An isoleucine on a strand, resting against a pair of the binder's aromatic rings, was the landmark of this site on an SH3 domain-containing protein from Streblomastix strix. An aspartate preceded it, and a nearby Gly-Asp-Ala-Asn loop supplied much of the remaining surface. The binder was a nanobody (VHH). All structures and binding effects described here were computed, and none was measured.

Target sequence: MSISSEYFEAIADYRGVKGDANYIAVMKGDVVRLIKKDKEWLTVQKDGDIGKVPKGILIQKENKISSEDIIGYN

Starting nanobody: QVQLQESGGGLVQAGGSLRLSCTTSGFDSSRYIMSWFRQAPGEEREFVGAIFPSVDYTDYADSVKGRFTISRDNAKNTFYLQMNSLKTEDTAVYYCAAGAPGGGSYTSPERYKYWGQGTQVTVSS

This is the structural model for those sequences.
């Protein structure tokens, strides 16, 4: 099993919760790194900051492994 | 009214340990990034470490990693800085700070809205 960071892309804006650092703002198109999954929320890292974003506005990005394995290990 | 009060500072010999406390009132500290900063005479305030509210994620300045640990007790509205293997370079006034979302890097003092008065830590050789 490979160990890798999971990344998500926001498909809508989320403004966070004013005055509450448990939540962070994202804009549509932002790519964030997963820290923790909860039932309704993902805790993610964006530019070093960490906080919750609603699960329903994030879609998992597939991490691309090298676009070509030219060494021939298949 | 918002208050942050540090305690537990003092004189300690190099190699020793000390635990600082930061007691908070007048705001819900569970909604803030809580951090420790320090300032030696003639120096700028230096980030020591932070604890995030959402997952108890912690981060530390390289100079203290492996020696200092931040923890919190939400029931007591208290944050702690456990300092082990102290060095003379750790001599400073230590400040507790609370940061709201946004406003810059959490390692920068500008991120932090509320500050304590500071407690002196002096490490003698």

Numbering is sequential along each chain and follows no antibody scheme. Each variant was built on, and compared with, the best design so far, termed the baseline. All replacements were in the binder.

## Variant 1: Arg31→Gln

Arg31 in CDR1 lay against target Asp20, formed a salt bridge with it, and shared a backbone hydrogen bond with target Ala21. Its replacement by glutamine was predicted to be damaging. No reliable binding pose emerged, but removing a positive charge beside the aspartate was a plausible cause.

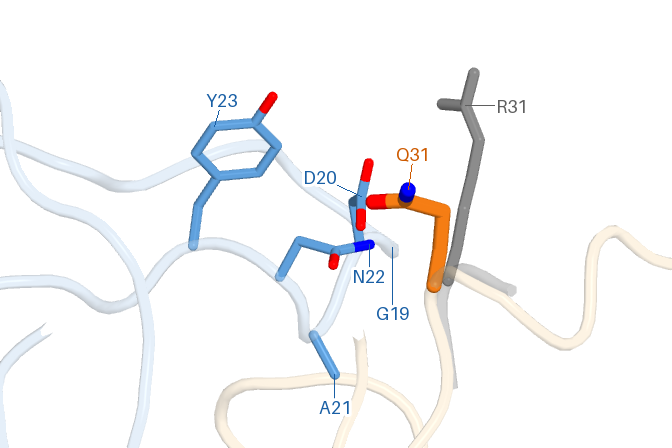
Arg31→Gln overlaid on the baseline pose, with the old side chain gray, the new one orange, and target residues Gly19 to Tyr23 blue. These views use one predicted model apiece and draw its polar contacts as dashes; only those that persist from model to model count as bonds in the text.

## Variant 2: Ser54→Asp

Ser54 in CDR2 touched target Asn22 and Lys52, and its backbone hydrogen-bonded to the asparagine. With aspartate, predicted affinity was lower. The complex could not be modelled with confidence. Despite the nearby lysine, a carboxylate may have been too large or too costly to desolvate here.

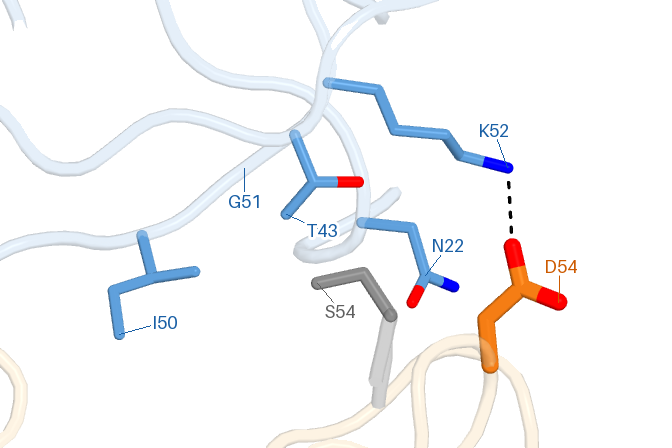
Ser54→Asp near target Asn22, Thr43 and Lys52.

## Variant 3: Tyr32→Asn, Phe52→Leu, Gly99→Gln

Phe52 in CDR2 rested on target Ile50, the landmark isoleucine, while Tyr32 in CDR1 and Gly99 in CDR3 only grazed target Ala21. The variant was inferior by the score, and its placement was uncertain. Losing the ring over Ile50 may have contributed, although the three effects could not be separated.

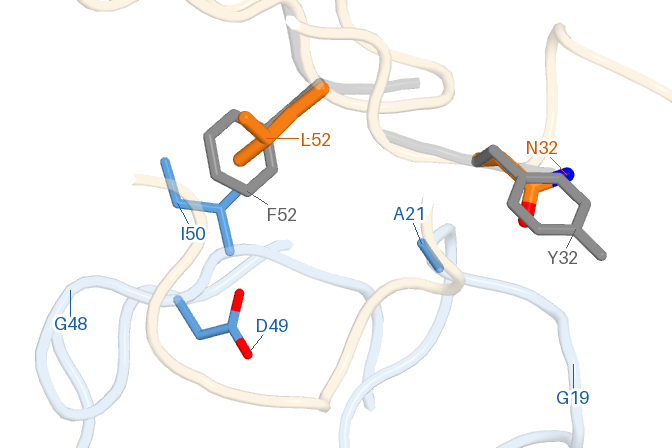
Phe52→Leu and Tyr32→Asn overlaid on the baseline pose, near target Ala21, Asp49 and Ile50.

## Variant 4: Ala100→Gly

Ala100 in CDR3 made marginal contact with target Ala21. Removing its methyl group was predicted to be advantageous, and Gly100 entered the baseline. The contact stayed marginal and did not explain the gain. Glycine may have eased the backbone conformation beside binder Pro101, which lay across target Gly19, Asp20 and Ala21.

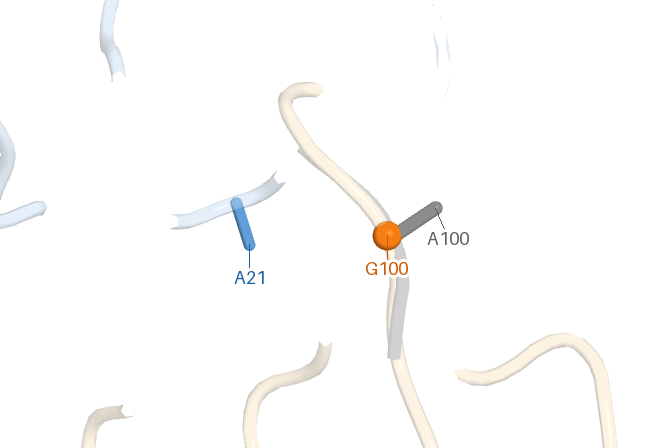
Ala100→Gly beside target Ala21.

## Variant 5: Arg111→Glu

Arg111 in CDR3 formed a salt bridge with target Asp49. Predicted affinity was far lower after the charge reversal. No dependable pose was obtained, but the replacement probably turned an attraction into repulsion between carboxylates.

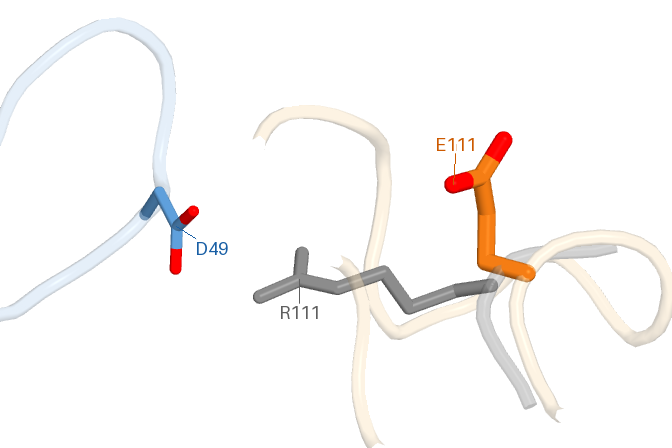
Arg111→Glu overlaid on the baseline pose, beside target Asp49.

## Variant 6: Arg31→Lys

Lysine replaced the CDR1 arginine that was paired with target Asp20. The change was predicted to be tolerated, with no clear gain or loss, and the baseline kept Arg31. Lysine retained the contact with Asp20 and the backbone hydrogen bond to target Ala21, but not the salt bridge. Together with the glutamine result, this suggested that a long, positive side chain mattered more than an exact ion pair.

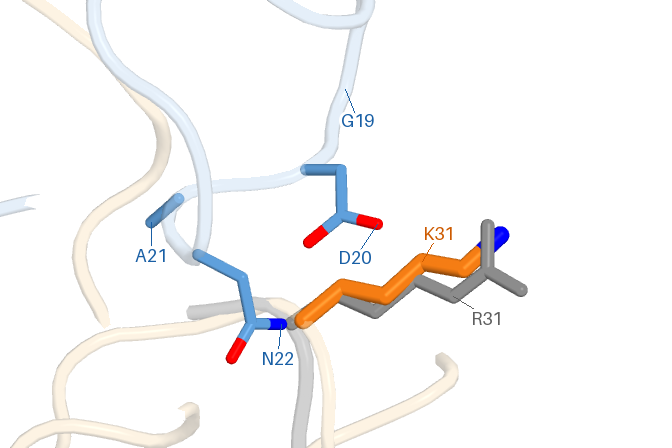
Arg31→Lys beside target Gly19 to Asn22.

## Variant 7: Phe52→Tyr

This replacement added a hydroxyl to the CDR2 ring lying on target Ile50. Predicted affinity was higher, and Tyr52 was carried forward. The tyrosine preserved the packing and hydrogen-bonded to target Asp49 and the backbone of Ile50, which probably explained the gain. Elsewhere, binder Arg31, Val55 and Ser105 gained contact with target Gly19, Lys52 and Gly48, respectively, while binder Pro53 no longer rested on target Ala21.

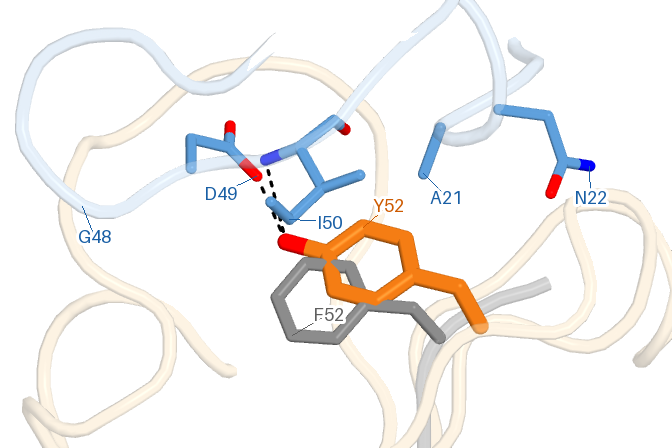
Phe52→Tyr near target Gly48, Asp49 and Ile50.

## Variant 8: Ser54→Gln

In the new baseline, Ser54 touched target Asn22 and hydrogen-bonded to it through both backbone and side chain. The glutamine variant was inferior by the score. It still touched Asn22 but made neither bond, although binder Ile33 gained contact with target Ala21. As with aspartate, a larger side chain seemed to fit poorly beside the asparagine.

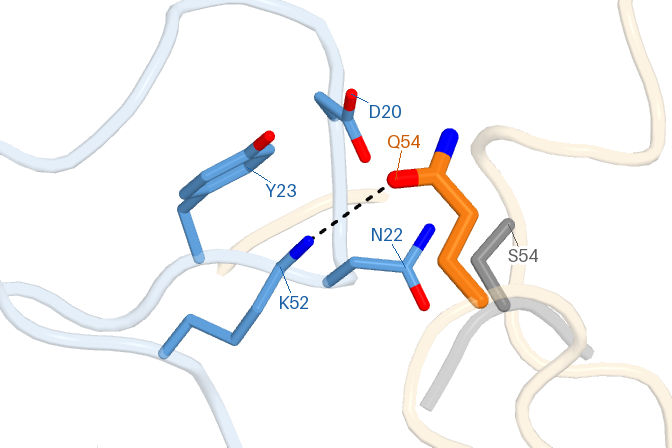
Ser54→Gln near target Asn22, Tyr23 and Lys52.

## Variant 9: Tyr52→Lys

Binder Tyr52 covered target Ile50 and hydrogen-bonded to its backbone and to target Asp49. Lysine in its place was predicted to be damaging. It nevertheless touched Ile50, formed a salt bridge with Asp49, and bonded to the backbones of target Ala21 and Ile50, while binder Tyr106 also reached Asp49. However, binder Ser54 lost its hydrogen bonds to target Asn22, and binder Arg31 its contact with target Gly19. The new polar interactions apparently did not repay these shifts and the exchange of a rigid ring for a flexible, charged chain.

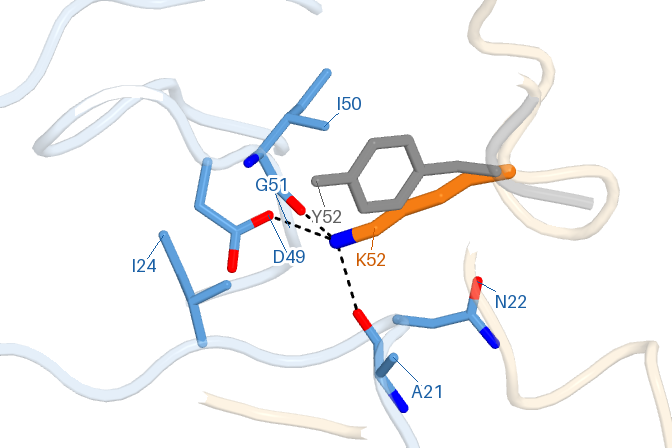
Tyr52→Lys near target Ala21, Asp49 and Ile50.

## Variant 10: Val55→Glu

Val55 in CDR2 sat among target Asn22, Thr43 and Lys52. Glutamate was predicted to be severely damaging, and the binding geometry was left unresolved. The space may have required a compact, nonpolar group, even with a target lysine on its border.

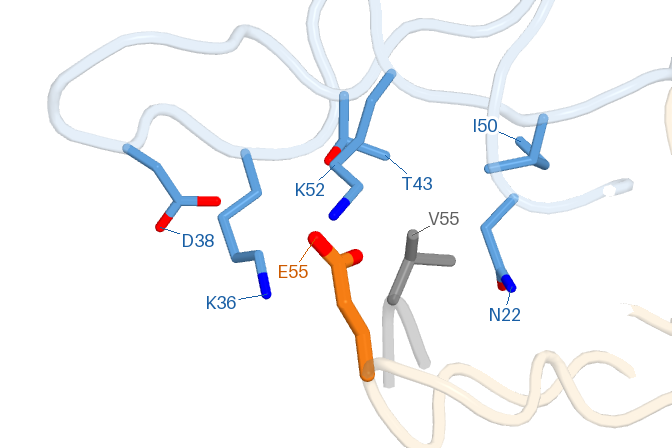
Val55→Glu overlaid on the baseline pose, near target Asn22, Lys36, Thr43 and Lys52.

## Variant 11: Asp56→Ile

Asp56 in CDR2 only brushed target Lys36. With isoleucine, predicted affinity was much lower, and no trustworthy pose was found. So slight a contact did not account for so large a loss. The aspartate may have attracted the lysine at a distance or supported the shape of CDR2.

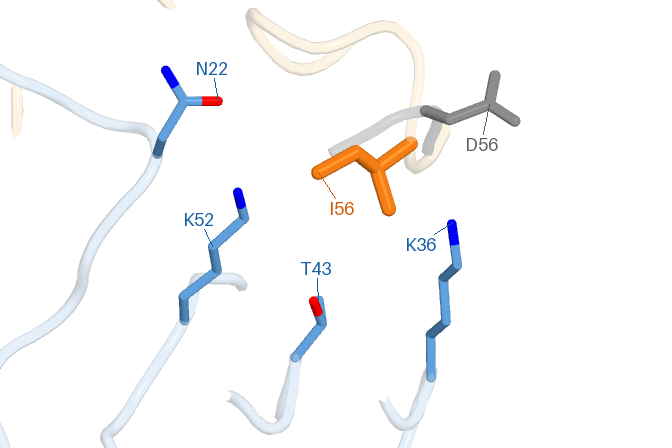
Asp56→Ile near target Lys36, Thr43 and Lys52.

## Variant 12: Arg31→Thr, Tyr52→Phe, Tyr57→Phe

Arg31 contacted target Gly19 to Ala21, Tyr52 engaged target Asp49 and Ile50, and Tyr57 in CDR2 lay on target Ile35 and Ile50. The combination was far inferior by the score. Thr31 kept the Asp20 and Ala21 interactions and hydrogen-bonded to the Gly19 backbone. Both phenylalanines preserved their packing, but Phe52 lacked the tyrosine's hydrogen bonds. That reversal of variant 7 probably contributed, perhaps along with the lost charge at position 31.

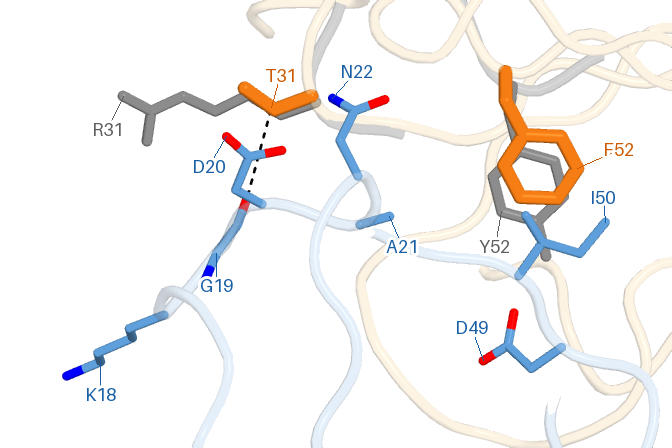
Arg31→Thr and Tyr52→Phe near target Gly19, Asp20, Asp49 and Ile50.

## Variant 13: Tyr57→Val, Pro101→Asn, Ser105→Asp

Tyr57 covered target Ile35 and Ile50. In CDR3, Pro101 lay along target Gly19 to Ala21, and Ser105 met target Gly48. Together the replacements were predicted to be highly damaging, and the nanobody could not be placed reliably. Reduced hydrophobic cover, a looser CDR3, or a new negative charge near target Asp49 could each have been responsible.

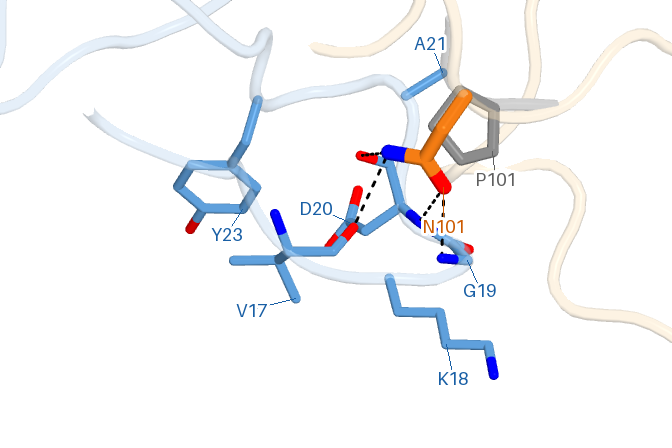
Pro101→Asn near target Gly19, Asp20 and Ala21.

## Variant 14: Val55→Gln

Glutamine replaced the valine lodged among target Asn22, Thr43 and Lys52. Predicted affinity was far lower, with no convincing model of the complex. Because neutral glutamine and charged glutamate both caused large losses, length or polarity was a likelier cause than charge alone.

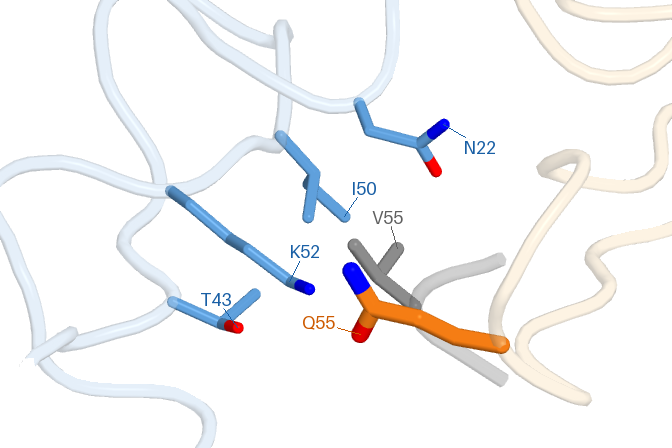
Val55→Gln near target Asn22, Thr43 and Lys52.

## Variant 15: Gly100→Ala, Tyr106→Asn, Arg111→Lys

In CDR3, Gly100 grazed target Ala21 and Arg111 paired with target Asp49. Tyr106 lay against target Gly48 and Ile50, sharing a backbone hydrogen bond with the glycine. By the score, this variant was greatly inferior, and its pose was uncertain. It undid the favorable glycine replacement, removed a ring and altered a salt-bridge partner, but the share of each was unknown.

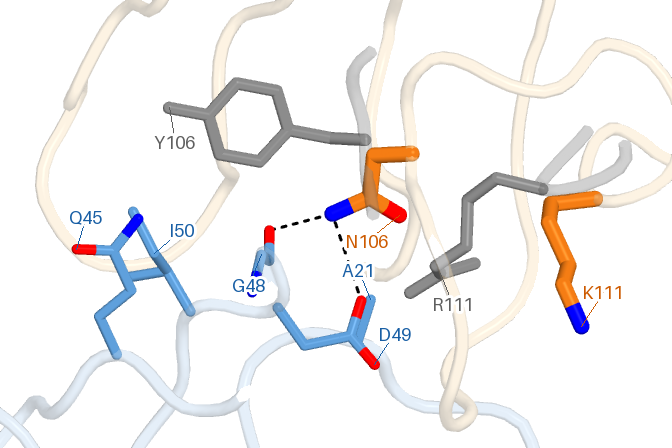
Tyr106→Asn and Arg111→Lys near target Gly48, Asp49 and Ile50.

## Variant 16: Ser30→Asp, Ile33→Val, Tyr57→Phe

In CDR1, the Ser30 backbone hydrogen-bonded to target Asn22, and Ile33 lightly touched target Ala21 and Asp49. Tyr57 rested on target Ile35 and Ile50. The set was predicted to be advantageous, and all three replacements joined the baseline. Asp30 kept the backbone bond, Val33 grazed only Ala21, and Phe57 covered both isoleucines, suggesting that the hydroxyl there was dispensable. Binder Ser54 lost its hydrogen bonds to Asn22, so these too appeared nonessential. The contacts did not explain the improvement, and no single replacement could be credited.

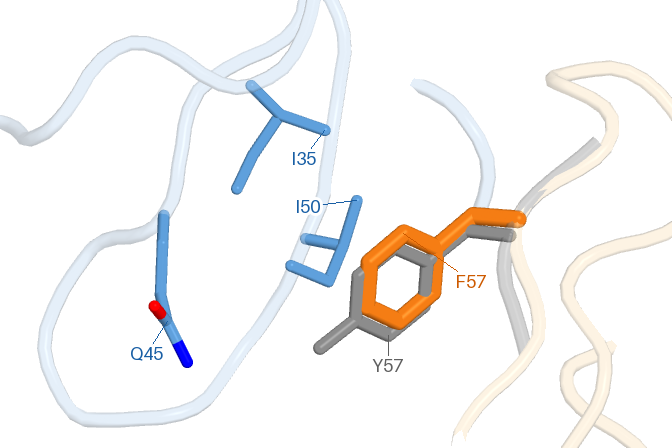
Tyr57→Phe near target Ile35, Gln45 and Ile50.

## Variant 17: Phe57→Trp

Phe57 spanned target Ile35 and Ile50. Predicted affinity was lower with tryptophan. The larger ring kept Ile50 but lost Ile35, although binder Ser54 regained its backbone bond to target Asn22. A six-membered ring probably matched the paired isoleucines better.

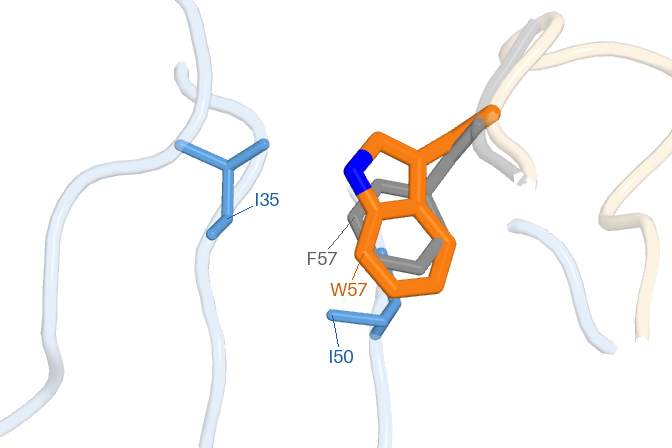
Phe57→Trp beside target Ile35 and Ile50.

## Variant 18: Gly100→Ala

Gly100, at the edge of contact with target Ala21, was returned to alanine. This was predicted to be damaging, and glycine was retained. The contact was unchanged and offered no explanation, but the agreement with variant 4 supported a conformational preference for glycine in CDR3.

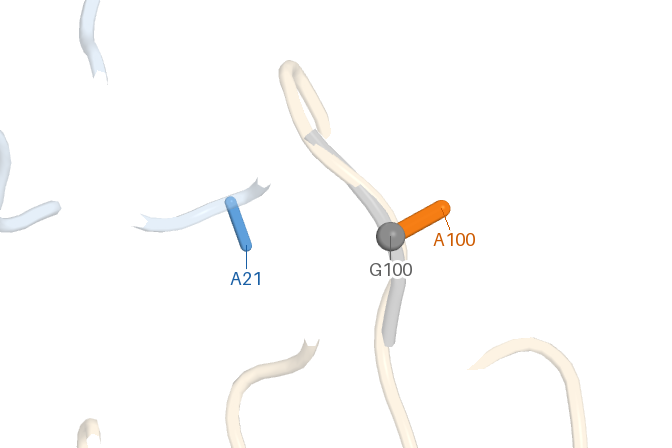
Gly100→Ala beside target Ala21.

## Final design and site preferences

The best design was variant 16, which carried Ser30→Asp, Ile33→Val, Phe52→Tyr, Tyr57→Phe and Ala100→Gly. Its predicted affinity was far higher than that of the starting nanobody, and its interface was modelled with confidence.

Final nanobody: QVQLQESGGGLVQAGGSLRLSCTTSGFDSDRYVMSWFRQAPGEEREFVGAIYPSVDFTDYADSVKGRFTISRDNAKNTFYLQMNSLKTEDTAVYYCAAGGPGGGSYTSPERYKYWGQGTQVTVSS

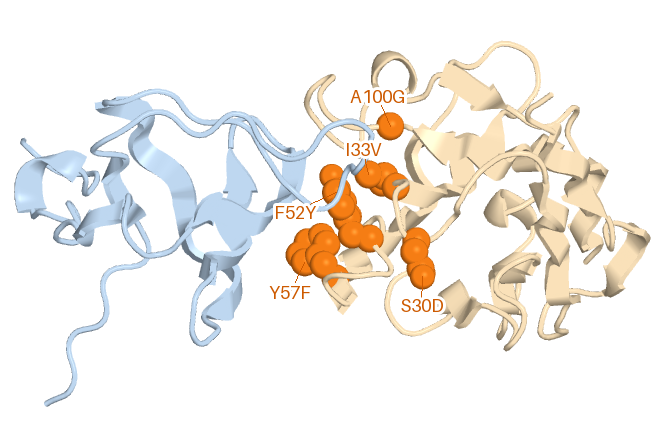
The final complex, with the target pale blue, the binder pale orange, and side chains that differ from the start shown as orange spheres.

The predictions favored a binder that surrounded target Ile50 with aromatic rings and offered polar partners to target Asp49. Tyrosine at binder position 52 did both. Binder Phe57 extended the cover to target Ile35, Tyr106 lay over target Gly48 and Ile50, and Arg111 supplied the salt bridge to Asp49. Along the target loop from Gly19 to Asn22, the predictions favored a long, positive side chain at binder position 31, a small serine at 54, and glycine at 100 beside the contacting Pro101. Compact valine suited position 55, and aspartate was best retained at 56.

The choices to avoid, by these predictions, were an acid at binder position 111, long polar side chains at 55, and isoleucine at 56. Smaller but clear penalties followed glutamine at 31, lysine at 52, aspartate or glutamine at 54, tryptophan at 57, and alanine at 100.